The target is a bacterial DUF5615 domain-containing protein.

Target sequence: MRCLANENFPLSSVHLLRQAGYDVTSIIQEMPGATDHEVLARASREKRIVLTFDRDYGALVYRMRSPVPSGIVLFRFDPQTPEEPAQWLLRVLQQPGLFLEGKFTVIERERVRQRPL

Starting antibody Fv: VH: QVQLVQSGAEVKKPGSSVKVSCKASGGSLEDYDLSWVRQAPGQGLEYLGEVIPFFDVTNYNKKFKGRVTITADKSTSTAYMELSSLRSEDTAVYYCARRDFEELFDDESFYYWGQGTMVTVSS VL: DVVMTQSPLSLPVTLGQPASISCRSSQSLVNQYGIKFLNWFQQRPGQSPRRLIYKGSNRDSGVPDRFSGSGSGTDFTLKISRVEAEDVGVYYCMQYFHIQLTFGQGTKLEIK

The two are predicted to dock like this:
Amino acid sequence: MRCLANENFPLSSVHLLRQAGYDVTSIIQEMPGATDHEVLARASREKRIVLTFDRDYGALVYRMRSPVPSGIVLFRFDPQTPEEPAQWLLRVLQQPGLFLEGKFTVIERERVRQRPL
Amino acid sequence: QVQLVQSGAEVKKPGSSVKVSCKASGGSLEDYDLSWVRQAPGQGLEYLGEVIPFFDVTNYNKKFKGRVTITADKSTSTAYMELSSLRSEDTAVYYCARRDFEELFDDESFYYWGQGTMVTVSS
Amino acid sequence: DVVMTQSPLSLPVTLGQPASISCRSSQSLVNQYGIKFLNWFQQRPGQSPRRLIYKGSNRDSGVPDRFSGSGSGTDFTLKISRVEAEDVGVYYCMQYFHIQLTFGQGTKLEIK
Repeated sequence: MRCLANENFPLSSVHLLRQAGYDVTSIIQEMPGATDHEVLARASREKRIVLTFDRDYGALVYRMRSPVPSGIVLFRFDPQTPEEPAQWLLRVLQQPGLFLEGKFTVIERERVRQRPL
Repeated sequence: QVQLVQSGAEVKKPGSSVKVSCKASGGSLEDYDLSWVRQAPGQGLEYLGEVIPFFDVTNYNKKFKGRVTITADKSTSTAYMELSSLRSEDTAVYYCARRDFEELFDDESFYYWGQGTMVTVSS
Repeated sequence: DVVMTQSPLSLPVTLGQPASISCRSSQSLVNQYGIKFLNWFQQRPGQSPRRLIYKGSNRDSGVPDRFSGSGSGTDFTLKISRVEAEDVGVYYCMQYFHIQLTFGQGTKLEIK
């Protein structure tokens, strides 16, 4: 699994995912101030799953006007710690039969929902 | 528990417009999309477009782009489809149908349909 | 647009006999993970479409197990192992792999 962490995804979570063995590119570290279009273009080119708190990525993809990345994960909760988004993602990845690639995945505290890209 | 209830049948003159409503019960409009499909008498099913309230996105079938306007009112859980510049070939039953996000245990995309709204365009 | 072609368009069947409906698409409806974006519907006169099969082969709750869906890629089949009088109606395949939904022309199933 290869990820691209949007600017609103905490660096502490990026580090936790890297420690778990995942290839994560961070927009904060590599493209500070990048537009949503630029983020999507890189994620599509590099075949990465976008990690974000911004649901506008869905609008860009579902209007058929933007490049489609390998997947999008939207976190819809207020993290209590900077590590919580990574902890939730790692827990979700333990679910049998759940695939992030090809999907728009919404992670809430009480449920995980997916939509084909 | 989920129901999609559409507005009643309409008879319209050529050149006018019609606006069909689709009221959803059971859940928030932000949790699913509403698609519009029509069926002319004795004919098959034809997609018109959809609204995706979660993303504030509307998509249209190119065949109808310019004549179809689809909107949603989240406060009343109601979607609307308006077809303008009506012609006799627009005589059809108009359906709304629902596409949900997949949950791990359920797939309800296009399981729920409205009862249909007959629109007759008299020549 | 993805073109969906059903065969046959008219299907007279003797009660108790099997029925088979073919649906072909102009483009693949299967993603890289094997998920099939094809549903089958039954429509009785004067009623809304009723979903029978989703994701190519999954039967909805309350649909008799004499209905089955199979196929992959561009070729999909709906089978009814033993036709009953209540099965009369028009059957449609629909793809939702692409944003613009498209339907087959419909297959009218009738009892001989």

All structures and mutation outcomes here are computed predictions, not measurements.

Trial 1 mutates VH glutamate 30 to tryptophan, VH phenylalanine 55 to tyrosine and VH phenylalanine 101 to glutamate (numbering each chain sequentially). It ranks far lower than the starting design, which remains the template, the best design so far. In the template, VH Glu30 forms a salt bridge with target Arg55, VH Phe55 lies against a target helix from Arg55 to Tyr62, and VH Phe101 covers target Val106, Arg113 and Arg115. The variant cannot be placed reliably, and no single mutation can be blamed.

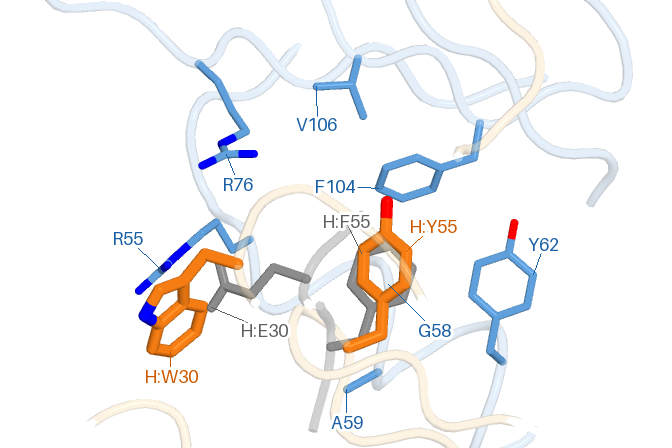
VH phenylalanine 55 to tyrosine and glutamate 30 to tryptophan, with old side chains gray, new ones orange and target residues, including Arg55 and Tyr62, blue. Each close-up shows one of several predicted models, with close polar atoms joined by dashes; the text counts only contacts that most of the models share.

Trial 2 changes VH aspartate 31 to tyrosine, VH phenylalanine 55 to valine and VL isoleucine 99 to leucine, and ranks far lower. Its pose is uncertain. Plausibly, tyrosine cannot replace the salt bridges from VH Asp31 to target Arg111 and Arg113, and valine covers too little of the helix.

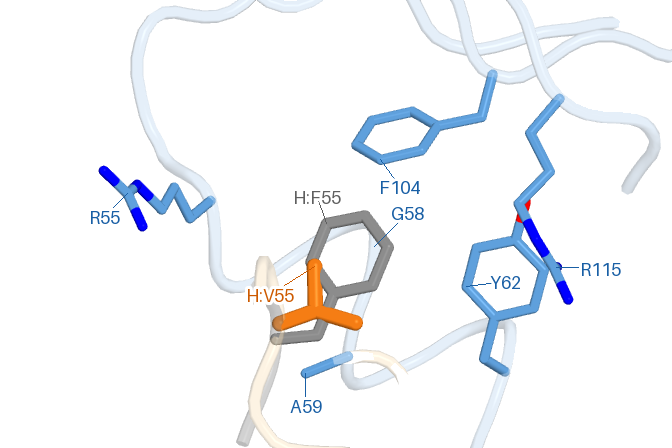
VH phenylalanine 55 to valine, near target Tyr62 and Phe104.

Trial 3, VH leucine 29 to methionine with VH valine 57 to alanine, ranks lower. Neither residue at VH 29 engages the target consistently. VH Val57, in CDR-H2, touches target Ala59 and Arg63, whereas alanine touches Tyr62 and Arg63, and VH Asn59 loses its hydrogen bond to the target Tyr62 backbone. The smaller side chain may let the loop settle differently.

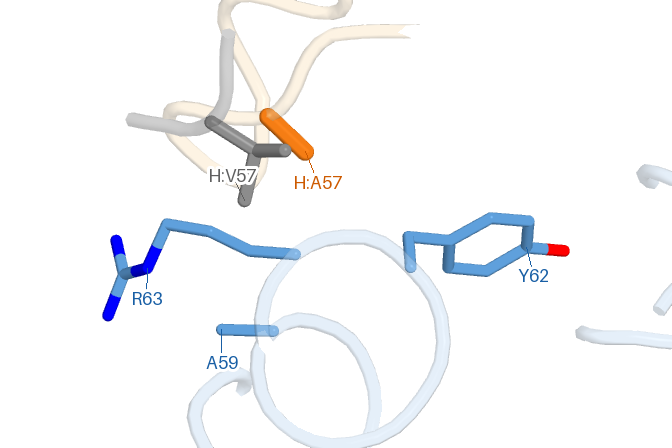
VH valine 57 to alanine, beside target Ala59, Tyr62 and Arg63.

Trial 4 takes VH asparagine 59 to isoleucine and VL phenylalanine 37 to arginine. The result ranks lower. Isoleucine cannot make asparagine's hydrogen bond and only grazes target Tyr62. VL Arg37 keeps the ring's contact with target Pro116, but adds positive charge facing an arginine-rich surface. Either could be responsible.

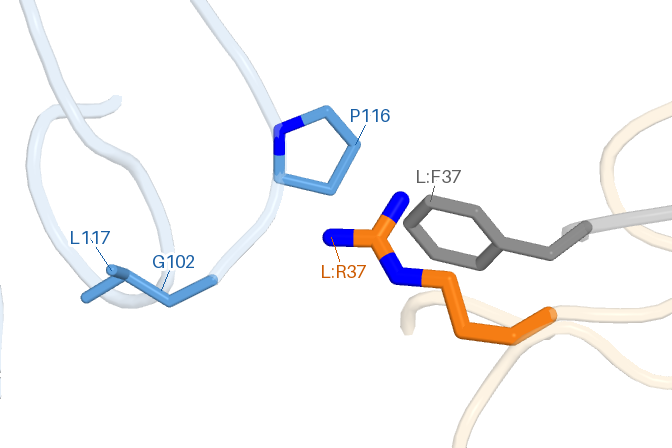
VL phenylalanine 37 to arginine, near target Gly102 and Pro116.

Trial 5 combines VH phenylalanine 101 to glutamate, VL tyrosine 33 to arginine and VL isoleucine 99 to tryptophan, and ranks far lower. No dependable pose emerges. Glutamate might seem suited to target Arg113 and Arg115, but arginines also offer flat faces and long stems that a ring can cover. The VL mutations may also disturb packing, from Tyr33 to target Glu101 and Gly102 and from Ile99 to target Met64.

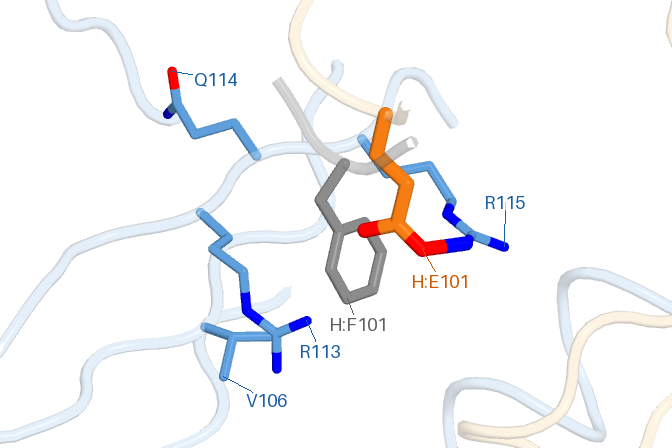
VH phenylalanine 101 to glutamate, with target Val106, Arg113 and Arg115.

Trial 6 mutates VH phenylalanine 54 to leucine, VH phenylalanine 55 to methionine and VH phenylalanine 101 to leucine. It ranks far lower, with its placement unresolved. The template's VH Phe54 rests on target Arg55, Leu74 and Arg76. All the replacements are hydrophobic, which suggests that ring size or shape matters at one or more of these positions.

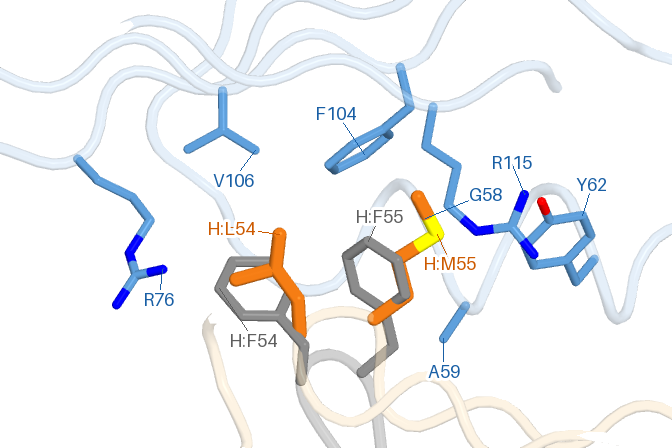
VH phenylalanine 55 to methionine and phenylalanine 54 to leucine, near target Tyr62 and Arg76.

In trial 7, VH glutamate 103 to leucine and VL tyrosine 33 to phenylalanine together rank lower. Leucine gives up a salt bridge to target Arg111, while the VL ring, lacking its hydroxyl, no longer stays against target Glu101 and Gly102. Their effects cannot be separated.

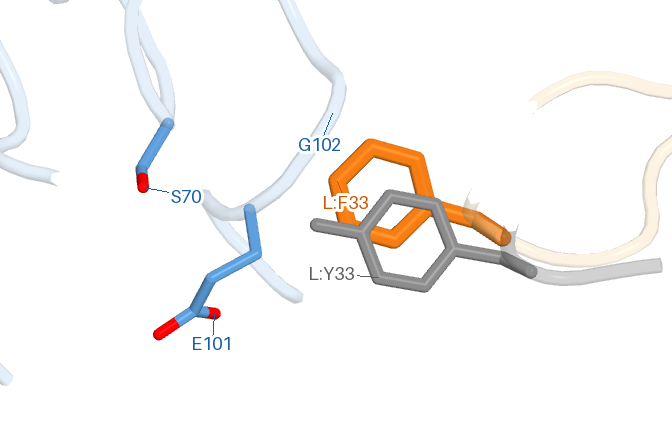
VL tyrosine 33 to phenylalanine near target Glu101 and Gly102, with the old binder overlaid on the new pose.

Trial 8 changes VL isoleucine 35 to methionine and VL isoleucine 99 to valine. It ranks higher, and both mutations enter the template. VL Ile35 only brushed target Lys103, whereas the longer methionine lies against it, and VL Tyr33 gains a hydrogen bond to the target Gly102 backbone. These gains may outweigh the contact with target Met64 that the shorter VL Val99 gives up.

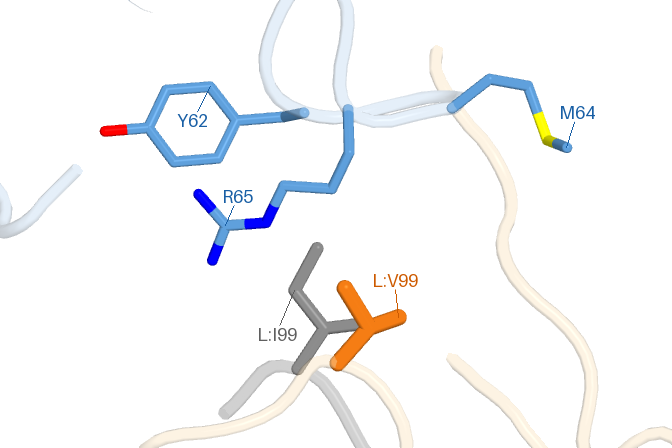
VL isoleucine 99 to valine, with target Tyr62, Met64 and Arg65.

Trial 9 takes VH glutamate 30 to aspartate, VH valine 57 to alanine and VH leucine 104 to valine, and ranks far lower than the new template. There, VH Glu30 pairs with target Arg55 and Arg76, but the shorter aspartate reaches only Arg55. VH Ala57 again lacks the contact with target Ala59, which VH Phe55 now loses too. VH Val104 picks up target Leu98, apparently without compensating.

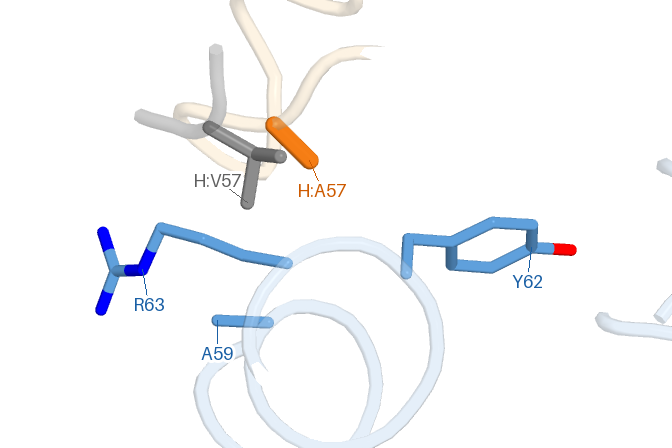
VH valine 57 to alanine, with target Ala59, Tyr62 and Arg63.

Trial 10 combines VH threonine 58 to alanine, VH phenylalanine 101 to tryptophan and VH glutamate 103 to aspartate. The ranking is essentially unchanged. The larger ring extends to target Phe104, while VH positions 58 and 103 make little or no contact before or after. VL Tyr33 trades target Glu101 and Gly102 for Phe99, possibly offsetting a gain.

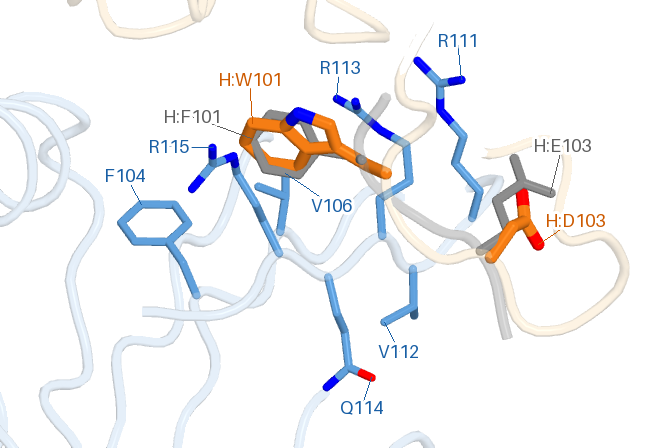
VH phenylalanine 101 to tryptophan and glutamate 103 to aspartate, near target Phe104, Val112 and Arg113.

Trial 11, VH phenylalanine 101 to tryptophan with VH phenylalanine 105 to isoleucine, ranks about level, so the template stays. Tryptophan covers target Val106, Arg113 and Arg115 much as phenylalanine does, and neither residue at VH 105 holds a lasting contact.

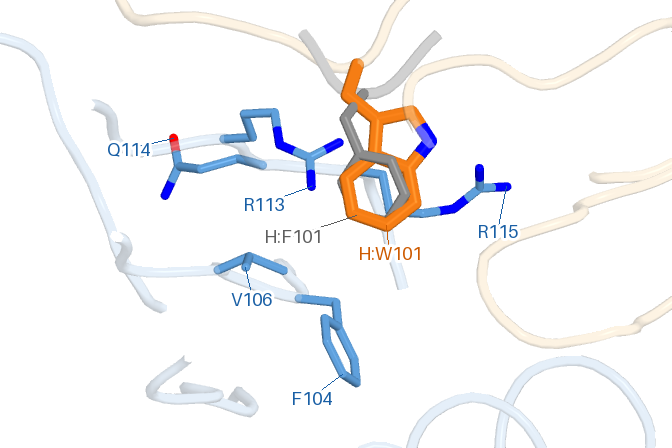
VH phenylalanine 101 to tryptophan, beside target Val106, Arg113 and Arg115.

Trial 12 mutates VH arginine 99 to lysine, VH phenylalanine 101 to tryptophan and VL methionine 35 to glutamine. It ranks far higher and becomes the template. VH Arg99 sat close to target Arg115. Lysine does not, probably easing repulsion, and VH Asp33 and Ile52 now pack against that target arginine. VH Trp101 reaches target Phe104, while VL Gln35 leaves target Lys103 to touch Phe99 and hydrogen bond to the Glu101 backbone. Since tryptophan brought no clear gain in earlier combinations, the benefit likely involves one or both of its partners here.

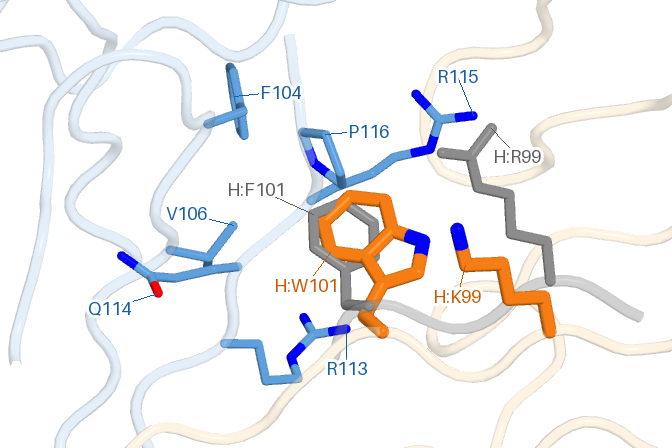
VH phenylalanine 101 to tryptophan and arginine 99 to lysine, near target Phe104 and Arg115.

Trial 13 changes VH glutamate 30 to aspartate, VH leucine 104 to valine and VH phenylalanine 105 to isoleucine. It ranks about the same and is not kept. VH Asp30 exchanges its salt bridges for a backbone hydrogen bond to target Arg113. VH Val104 preserves the main-chain pairing with target Val112, and VH Ile105 only skims target Gln95, where the ring rested. This tolerance points to VH Ala57 as the problem in trial 9, although the templates differ.

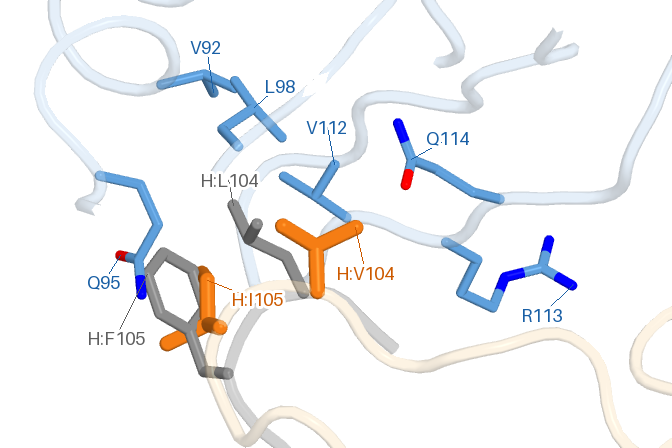
VH leucine 104 to valine and phenylalanine 105 to isoleucine, near target Gln95, Leu98 and Val112.

Trial 14 takes VH aspartate 33 to alanine, VH phenylalanine 55 to valine and VL glutamine 35 to methionine, and ranks far lower. It removes the acid paired with target Arg115, the ring on the helix and the amide bonded to target Glu101. Without a trustworthy pose, the contacts cannot show which matters most.

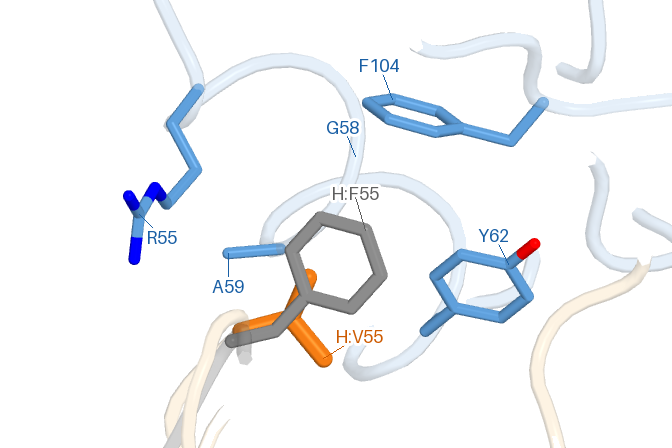
VH phenylalanine 55 to valine near target Ala59 and Tyr62, with the variant overlaid on the template's pose.

The best design comes from trial 12 and ranks far higher than the start, with a confidently predicted interface. It carries VH Lys99 and Trp101, and VL Gln35 and Val99.

Final sequence: VH: QVQLVQSGAEVKKPGSSVKVSCKASGGSLEDYDLSWVRQAPGQGLEYLGEVIPFFDVTNYNKKFKGRVTITADKSTSTAYMELSSLRSEDTAVYYCARKDWEELFDDESFYYWGQGTMVTVSS VL: DVVMTQSPLSLPVTLGQPASISCRSSQSLVNQYGQKFLNWFQQRPGQSPRRLIYKGSNRDSGVPDRFSGSGSGTDFTLKISRVEAEDVGVYYCMQYFHVQLTFGQGTKLEIK

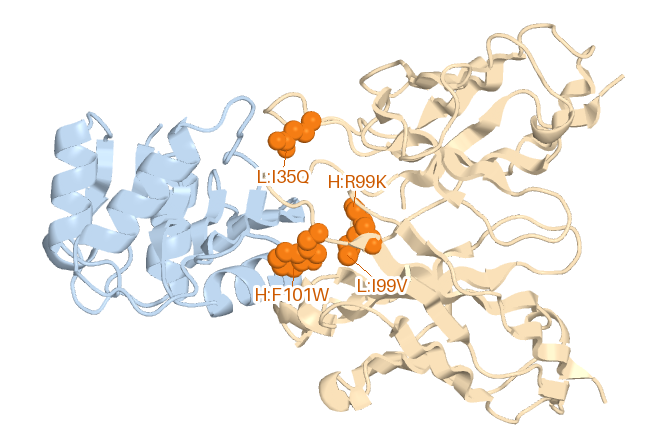
The final complex, with the target pale blue, the binder pale orange and side chains that differ from the start as orange spheres.

The predictions favor a binder that meets this target's basic surface with acids and rings. In the best design, VH Glu30, Asp31, Asp33, Glu102 and Glu103 supply the salt bridges. VH Phe54, Phe55 and an aromatic at VH 101 provide broad packing, supported by VH Val57 on the helix, while the CDR-H3 backbone pairs with target Val112 and Gln114. VL Tyr33 and Gln35 suit the target loop around Glu101, and VH 104 and 105 tolerate smaller hydrophobic residues.

Because mutations always came in groups, the warnings are inferences: avoid replacing VH Phe55, removing the ring at VH 101, shrinking VH Val57 or placing an arginine beside target Arg115.